# Mutating a nanobody against phosphoglycerate mutase

The target is phosphoglycerate mutase from Enterococcus.

Target sequence: MTRFYFLRHGITEINEQRRFNGGRVDSPLTPEGIEQTKKLRPFFANLRFDTIYVSPQFRAQTTLQLAVNPNQYVVDERLREFYFGDWEGIPFEDVPKETRQLYRNHPEAFPTADYQMESYEEVFARGKAVVDELARRFPDGHVLIAGHGVHLTLLIQCLLGNGIADFRKDGLLPNASVTIVDYQLHTPQAQLIQWAITGK

Starting nanobody, numbered sequentially: QVQLVESGGGLVQPGGSLRLSCAASGFTFSRSIMSWVRQAPGEGFEWVSSIDYVGITQDGDSAKGRFTTSRDDAKNTLYLQMSNLQPEDTGVYYCATGPFIIYRLRFDSWGQGTQVTVSS

This is the structural model for those sequences.
């Protein structure tokens, strides 16, 4: 099996302002986000990875540098956050409450195309493609993937055998957290090793 | 009181080089994402590049292979090293920043700009 370590970026200014933090926005980590990310250093200090993949977005790359400071890593466009379309960067409060509730509670029924969003199927597919490629290349290896809350939560939950309707059942991954999954190429379900490790 | 002051523009022949600077004050520069944006005569704004506070850069199509963005946090200064300049690079070059970046052109603060003219 390949052991995947999924790192969600630290808290950013957009997160703190309660705005939609999607695939076409970026902001710095907050001072708290920097501190929480640095607290992951002891966890990573004793780990070696066969490869490290990261989202192109600044918040993910900065988190990787602060937590791991790797010599080599791959920037992969397939790892960027869910694209929120018309909602990119706007405050949560600017979206009607009923629409926000449908978005959160019924992702399988939410009309993503009406807002120029990616579909959840597309978002899963691009993440799954990365996971399958790395499982083929490193069938007994350790792989780090640094990315984002919606994308990684969806990817992990679907790898574990849940569906789009249920991907939020355990909430989104916390900022500055690591989730560990064992996956074997061509198997129907990955094995959860540990959910949402944070520093301290 | 964010202040951004660009300098280093001027007249240069095609194929030439310029180094632009942006002196920043009134915010924590060392934790910021900084950007260069340009406006050609009679045109809209075009994103040139961005750099985060650990030195990771993103370049627009106009910058790839010709322009290098850097920063000096000790001097609170953003730089744009431009090479192989062509007439279509003529315009006003701005540095910009804000608490977050939304699609490269939505910034809370802009400098007054520095003129770059590429002409024989």
């Amino acid at each position: 099996m390949t052991r995947f370590y999924f790192l969600r970026h630290g808290i950013t200014e957009i997160n703190e302002q309660r705005r939609f933090n999607g695939g076409r926005v970026d902001s710095p980590l907050t001072p708290e986000g920097i501190e929480q990310t640095k607290k992951l250093r002891p966890f990573f200090a004793n780990l070696r990875f066969d490869t490290i993949y990261v989202s192109p977005q600044f918040r993910a790359q900065t988190t990787l540098q602060l937590a791991v400071n790797p010599n080599q890593y791959v920037v992969d466009e397939r790892l960027r956050e869910f694209y929120f379309g018309d909602w990119e960067g706007i405050p949560f409060e600017d979206v009607p409450k009923e629409t926000r509730q449908l978005y959160r509670n019924h992702p399988e029924a939410f009309p993503t195309a009406d807002y120029q969003m990616e579909s959840y199927e597309e978002v899963f597919a691009r993440g799954k493609a990365v996971v399958d490629e790395l499982a083929r290349r490193f069938p007994d290896g350790h792989v780090l993937i640094a990315g984002h809350g919606v994308h990684l939560t969806l990817l992990i939950q679907c790898l574990l055998g849940n569906g789009i309707a249920d991907f939020r059942k355990d909430g989104l991954l916390p900022n500055a957290s690591v989730t560990i999954v064992d996956y074997q190429l061509h198997t129907p379900q990955a094995q959860l090793i540990q959910w949402a490790i944070t520093g301290k | 009181q964010v202040q951004l002051v660009e300098s280093g523009g001027g007249l240069v022949q095609p194929g030439g080089s310029l180094r632009l600077s942006c002196a920043a004050s009134g915010f924590t520069f060392s934790r910021s994402i900084m950007s260069w944006v340009r406006q050609a005569p009679g045109e809209g704004f075009e994103w040139v590049s961005s750099i985060d506070y650990v030195g990771i850069t993103q370049d627009g199509d106009s910058a790839k292979g010709r322009f290098t963005t850097s920063r000096d946090d000790a001097k609170n200064t953003l730089y744009l090293q431009m090479s192989n300049l062509q007439p279509e690079d003529t315009g006003v070059y701005y540095c910009a920043t804000g608490p977050f970046i939304i699609y490269r052109l939505r910034f809370d603060s802009w400098g007054q700009g520095t003129q770059v003219t590429v002409s024989s």

Every structure and binding outcome here comes from computation, and none from experiment.

## Y53H/V54I

What happens when CDR2 takes a smaller ring and a larger aliphatic neighbour?

Prediction: The pair is predicted to be advantageous. H53 keeps the tyrosine's contact with target P28 but leaves I34 and T62, while I54 rests on target T62 as valine does. Binder I33 also gains target D26. Neither mutation can be credited alone, and both enter the template, the design on which further variants are built.

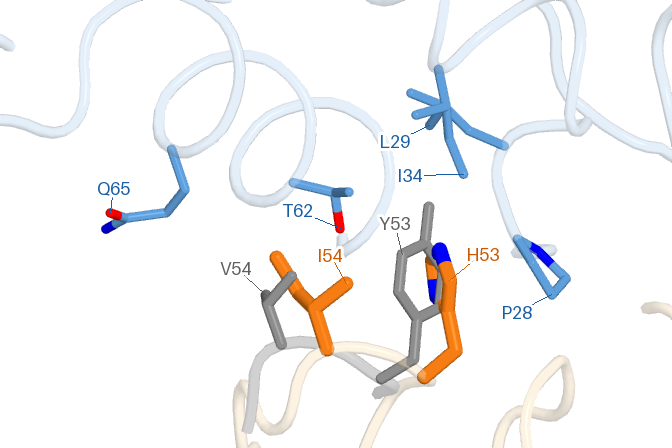
Y53H/V54I, with old side chains gray, new ones orange, and target residues including P28, I34 and T62 blue. In every panel, a dashed line is a polar contact in that particular model; only those that persist from model to model count as bonds in the text.

## I54N/F100W/I101V

How does a polar amide in CDR2 fare alongside two resized CDR3 side chains?

Prediction: This variant is expected to be severely damaging. In the template, I54 touches target T62, F100 lies against target I14 and R19, and I101 grazes target V25 and D26. The variant has no reliable pose, leaving the cause unresolved.

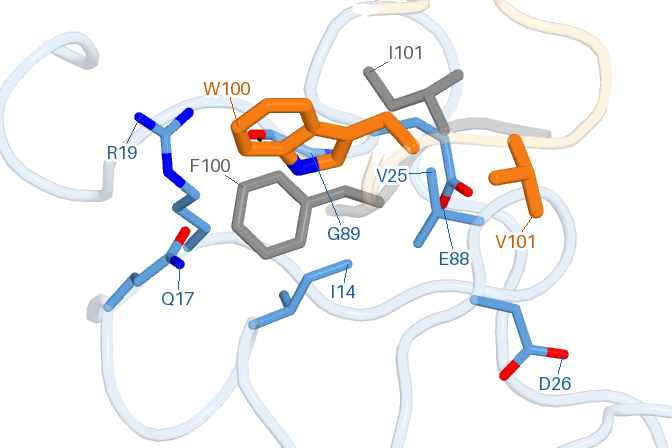
F100W/I101V beside target I14, R19, V25 and D26.

## H53Y/I54V/Q58K

What if CDR2 regains its original pair and adds a lysine?

Prediction: The combination is predicted to be damaging. Y53 trades target P28 for I34 and T62, and V54 stays on T62. K58 still touches target F58 but lacks glutamine's hydrogen bond to the target P56 backbone. CDR3 contacts also shift, and the reversions alone could explain the decline.

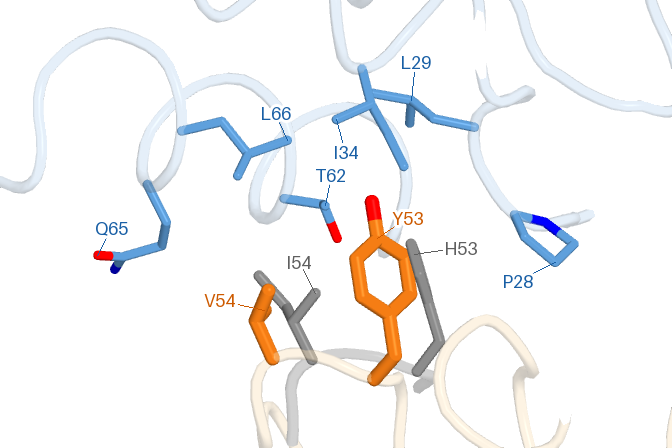
H53Y/I54V near target P28, I34 and T62.

## H53I

Does an aliphatic side chain suit CDR2 position 53?

Prediction: Isoleucine is predicted to be advantageous and joins the template. Like histidine, it contacts target P28, and neighbouring I54 now reaches target Q65. A nonpolar surface may suit the proline ring in this setting.

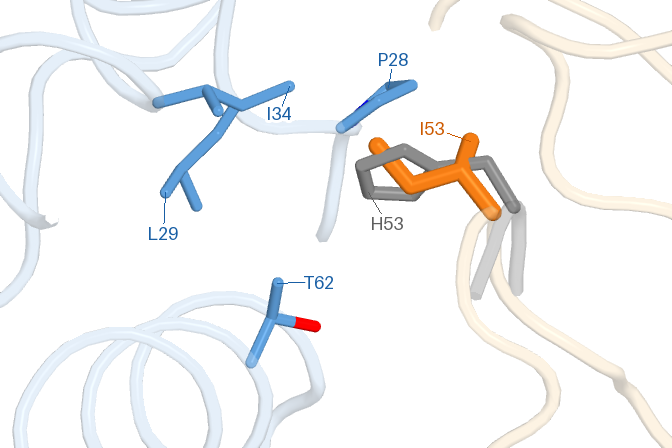
H53I beside target P28, L29, I34 and T62.

## I101Y

What does an aromatic ring do at CDR3 position 101?

Prediction: The modelled effect is damaging. I101 forms a backbone-to-backbone hydrogen bond with target D26, whereas Y101 lies against target V25 and G89. The new packing apparently fails to repay the lost bond.

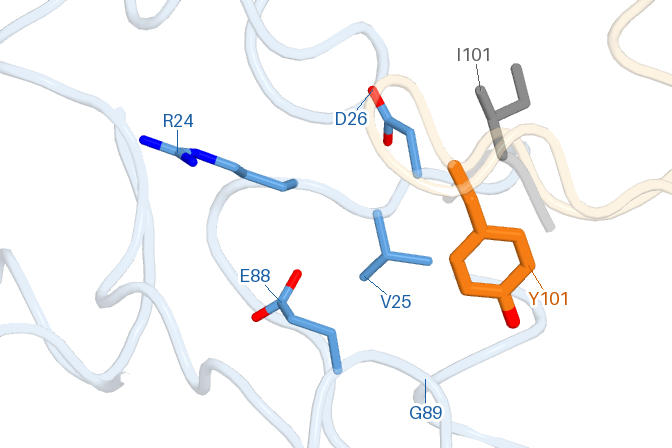
I101Y near target V25, D26 and G89.

## I102M

Can flexible methionine replace a branched side chain in CDR3?

Prediction: This mutation is predicted to be damaging. M102 gives up isoleucine's contact with target V25, instead touching target R24 and bonding to it backbone to backbone. The hydrophobic contact may be worth more here.

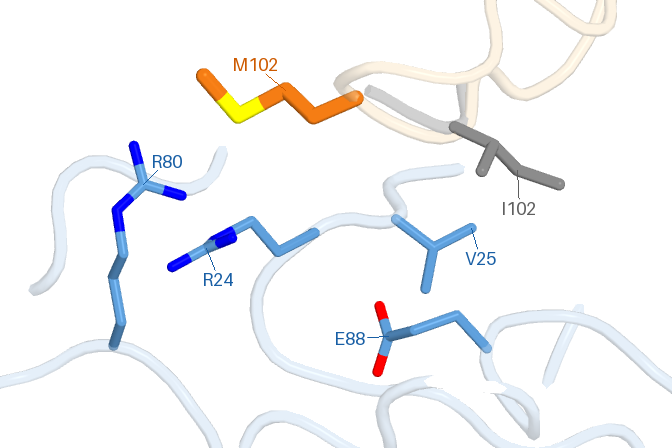
I102M beside target R24 and V25.

## I51V/F100L

What follows from trimming a hydrophobic residue in both CDR2 and CDR3?

Prediction: Together they are expected to be damaging. Position 51 only brushes target F58 either way. L100 gains a backbone hydrogen bond with target D26 but loses the ring's contacts with I14 and R19, and binder Q58 loses its bond to target P56. Either loss could matter.

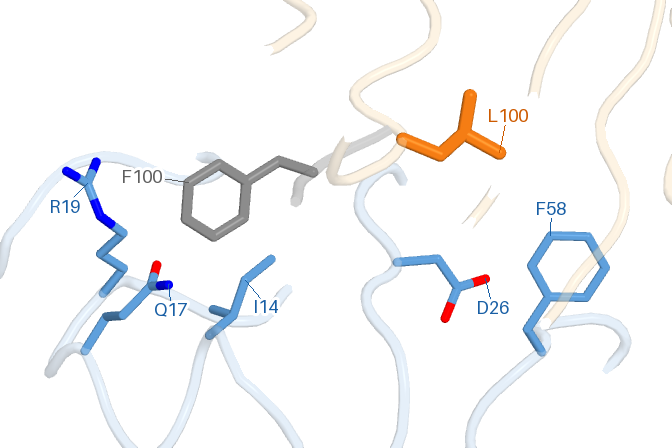
F100L near target I14, R19 and D26.

## Q58F

How does phenylalanine compare with glutamine at CDR2 position 58?

Prediction: It is predicted to be severely damaging. Binder Q58 hydrogen-bonds to the target P56 backbone and rests on target F58, while the variant cannot be placed with confidence. Phenylalanine's side chain cannot make that bond, which suggests the amide matters.

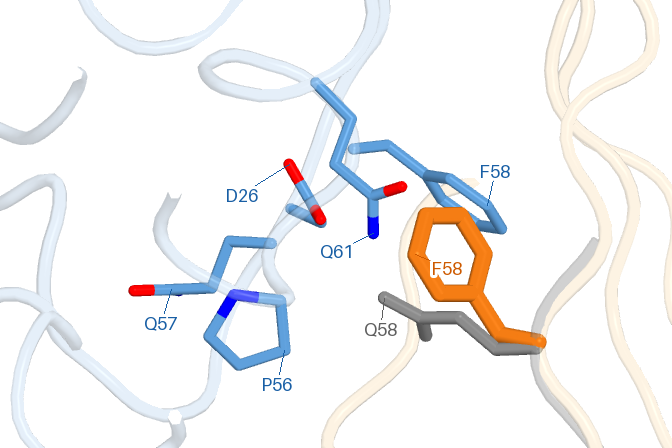
Q58F laid onto the template's pose, near target P56, Q57 and F58.

## I56T/Q58Y

What about two hydroxyl-bearing side chains in CDR2?

Prediction: The computed effect is strongly damaging. In the template, I56 covers target F58 and Q61, and Q58 bonds to target P56. No dependable pose emerges for the variant, but threonine offers less nonpolar surface and tyrosine may be too bulky to mimic glutamine.

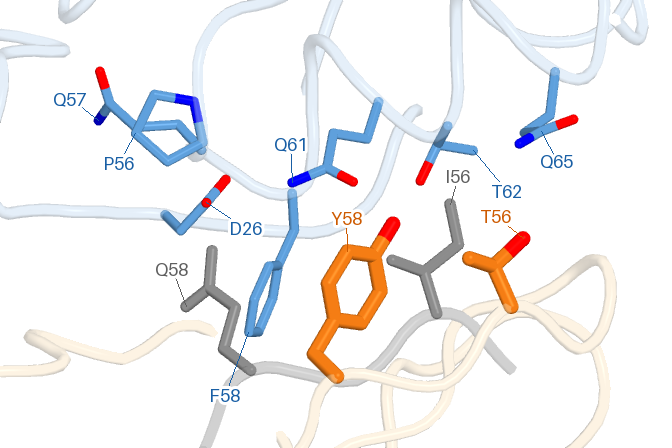
I56T/Q58Y near target P56, F58 and Q61.

## I53H/F100Y/R106E

How do two more polar residues combine with a CDR3 charge reversal?

Prediction: The trio is predicted to be damaging. H53 keeps target P28 and adds T62, while Y100 keeps target I14 and R19 and adds a hydrogen bond to R19. Position 106 has no lasting target contact before or after. These contacts do not explain the decline.

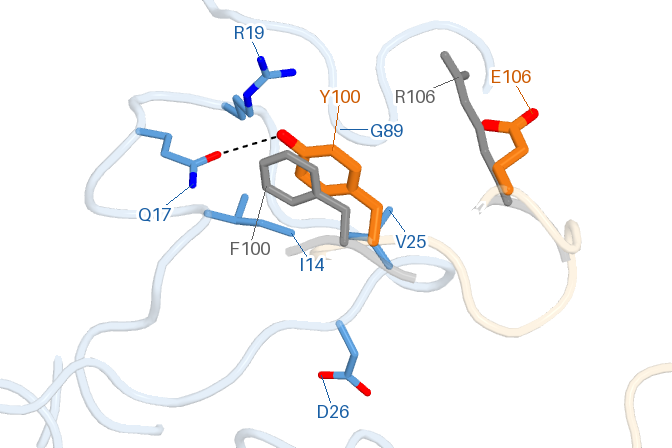
F100Y/R106E, with target residues including I14 and R19.

## P99G

What happens when flexible glycine replaces rigid proline in CDR3?

Prediction: The swap is predicted to be tolerated, with essentially no change, and the template keeps proline. P99 only skims target E13, D26, S27 and P28, so there is probably little packing to lose. G99 makes no steady contact, while binder R104 gains a hydrogen bond to target Y83.

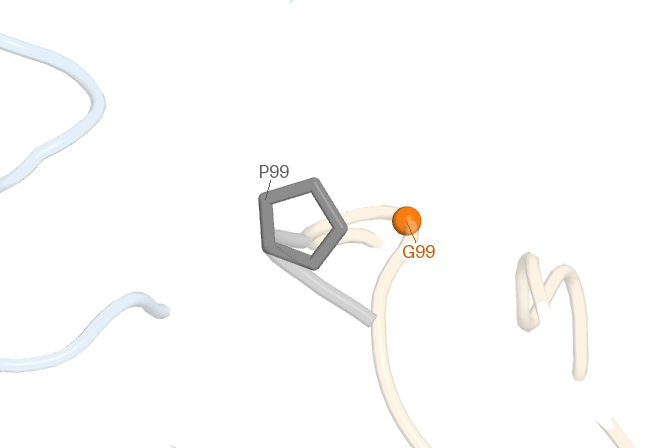
P99G, with the old binder laid onto the new pose and no target residue near enough to draw.

## I53T/Q58L

Can CDR2 become polar at position 53 and nonpolar at 58?

Prediction: This exchange is expected to be severely damaging. T53 still meets target P28 and L58 still meets target F58, but the hydrogen bond to target P56 disappears. That fits a need for glutamine's amide, although threonine may share the blame.

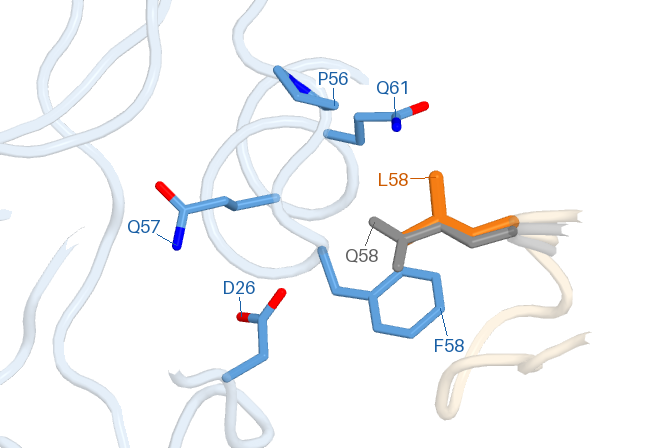
Q58L beside target P56, Q57 and F58.

## R104K

Does the kind of positive side chain matter at CDR3 position 104?

Prediction: Lysine is predicted to be damaging. R104 sits near the like-charged target R80, whereas K104 has no persistent contact. Leaving a like charge would ordinarily help, so the contacts offer no explanation.

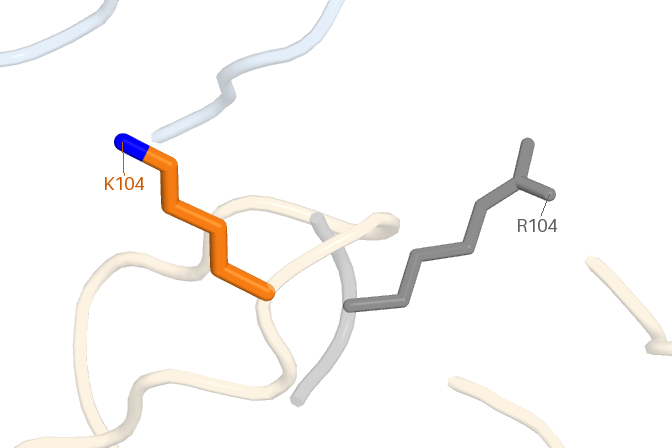
R104K, with the old binder laid onto the new pose and no target residue within drawing range.

## I53H/F100Y/R104G

What if histidine in CDR2 and tyrosine in CDR3 accompany removal of the arginine side chain?

Prediction: The modelled result is damaging. H53 adds target T62 to P28, and G104 no longer approaches target R80. Y100 keeps target I14, trades R19 for V25 and G89, and bonds to the D26 backbone. No single cause stands out.

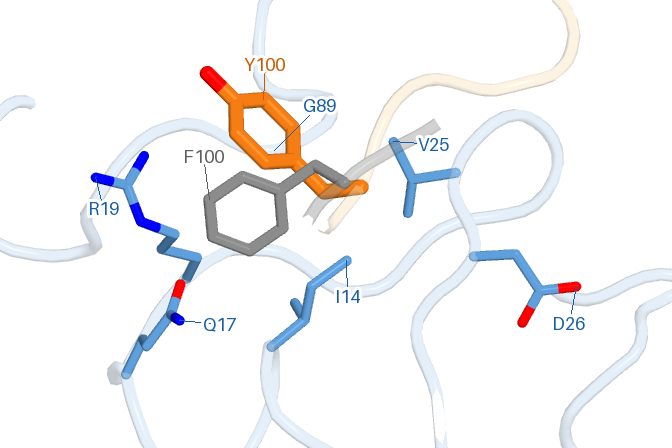
F100Y near target I14, V25, D26 and G89.

## I33T/F100M/R104K

How does a polar CDR1 residue fare with two flexible CDR3 replacements?

Prediction: The set is predicted to be severely damaging. Template I33 lies against target D26, S27, P28 and F58, F100 against target I14 and R19, and R104 near target R80. The variant has no trustworthy pose. Disturbing two packing sites may compound the cost of R104K.

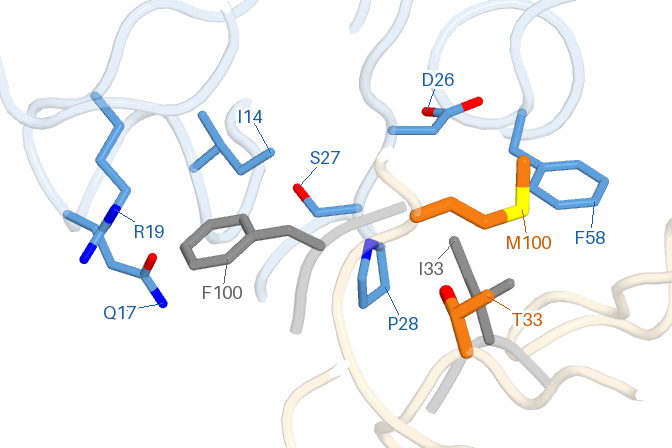
I33T/F100M among target I14, R19, P28 and F58.

## I101L

Does moving a side-chain branch matter in CDR3?

Prediction: Leucine is expected to be damaging. L101 touches target V25 and E88 but loses isoleucine's backbone bond with target D26. As with I101Y, the side chain seems to influence where the backbone settles.

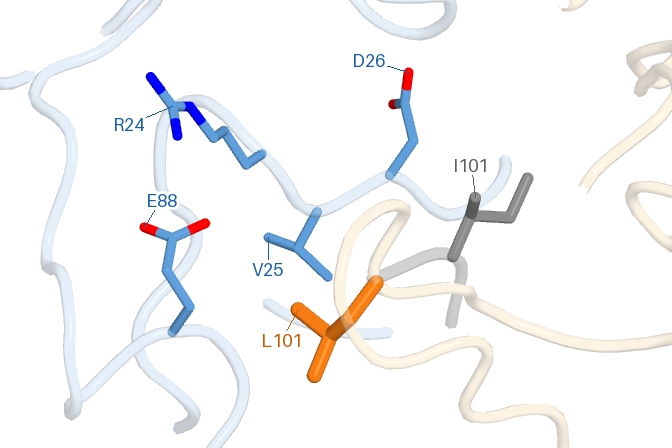
I101L near target V25, D26 and E88.

## I53H/I101Y/R104G

What happens when the CDR2 histidine and CDR3 glycine are paired with tyrosine at 101?

Prediction: This combination is predicted to be advantageous and becomes the template. H53 keeps target P28 and adds packing and a backbone-directed hydrogen bond at target L29. Y101 retains the backbone bond with target D26 and lies against D26 and F58. G104 removes a positive charge from near target R80.

Elsewhere, binder R31 gains a salt bridge with target E13, I54 moves from target Q65 to L66, and I56 picks up target Q65. Since I101Y alone is modelled as damaging, context matters. Glycine may let the loop seat the ring without breaking the backbone bond, but no variant isolates that effect.

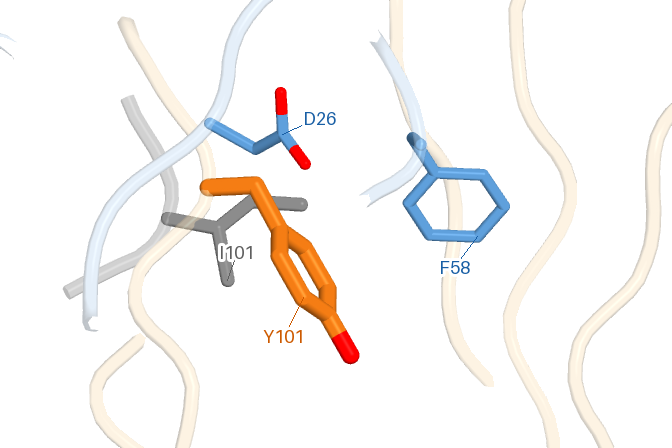
I101Y beside target D26 and F58.

## Y53H/V54I/I101Y/R104G

The best design overall carries these four mutations. Relative to the start they are predicted to be strongly advantageous, with a confidently modelled interface.

Final sequence: QVQLVESGGGLVQPGGSLRLSCAASGFTFSRSIMSWVRQAPGEGFEWVSSIDHIGITQDGDSAKGRFTTSRDDAKNTLYLQMSNLQPEDTGVYYCATGPFYIYGLRFDSWGQGTQVTVSS

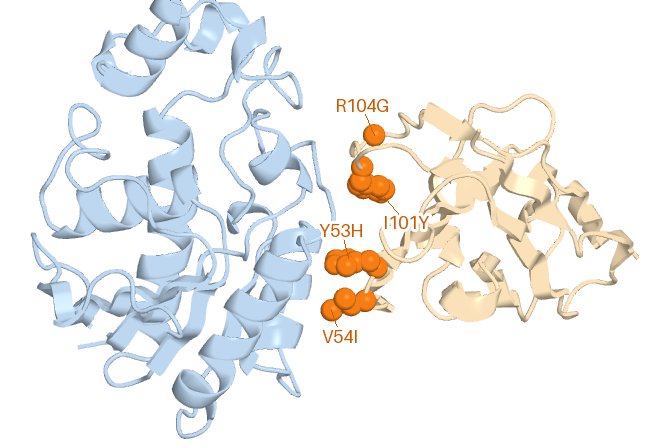
The final complex, with the target pale blue, the binder pale orange and side chains that differ from the start as orange spheres.

## What the predictions favor

The predictions favor surrounding target F58 with binder I33, S50, D52, I56, Q58 and Y101. Position 58 appears to need an amide that reaches the target P56 backbone. Branched hydrophobic residues suit 33, 54 and 56, although none is tested alone. Against target P28, position 53 takes isoleucine or, in the right combination, histidine.

In CDR3, they favor phenylalanine at 100 against target I14, isoleucine at 102, and backbone hydrogen bonds from 101 and 103 to target D26 and R24. Tyrosine at 101 is favored in the company of H53 and G104.

They argue against aromatic or aliphatic replacements for Q58, lysine at 104, and mutations at 101 that sacrifice its backbone bond. Every variant replacing F100 also fares worse, though always with other mutations present.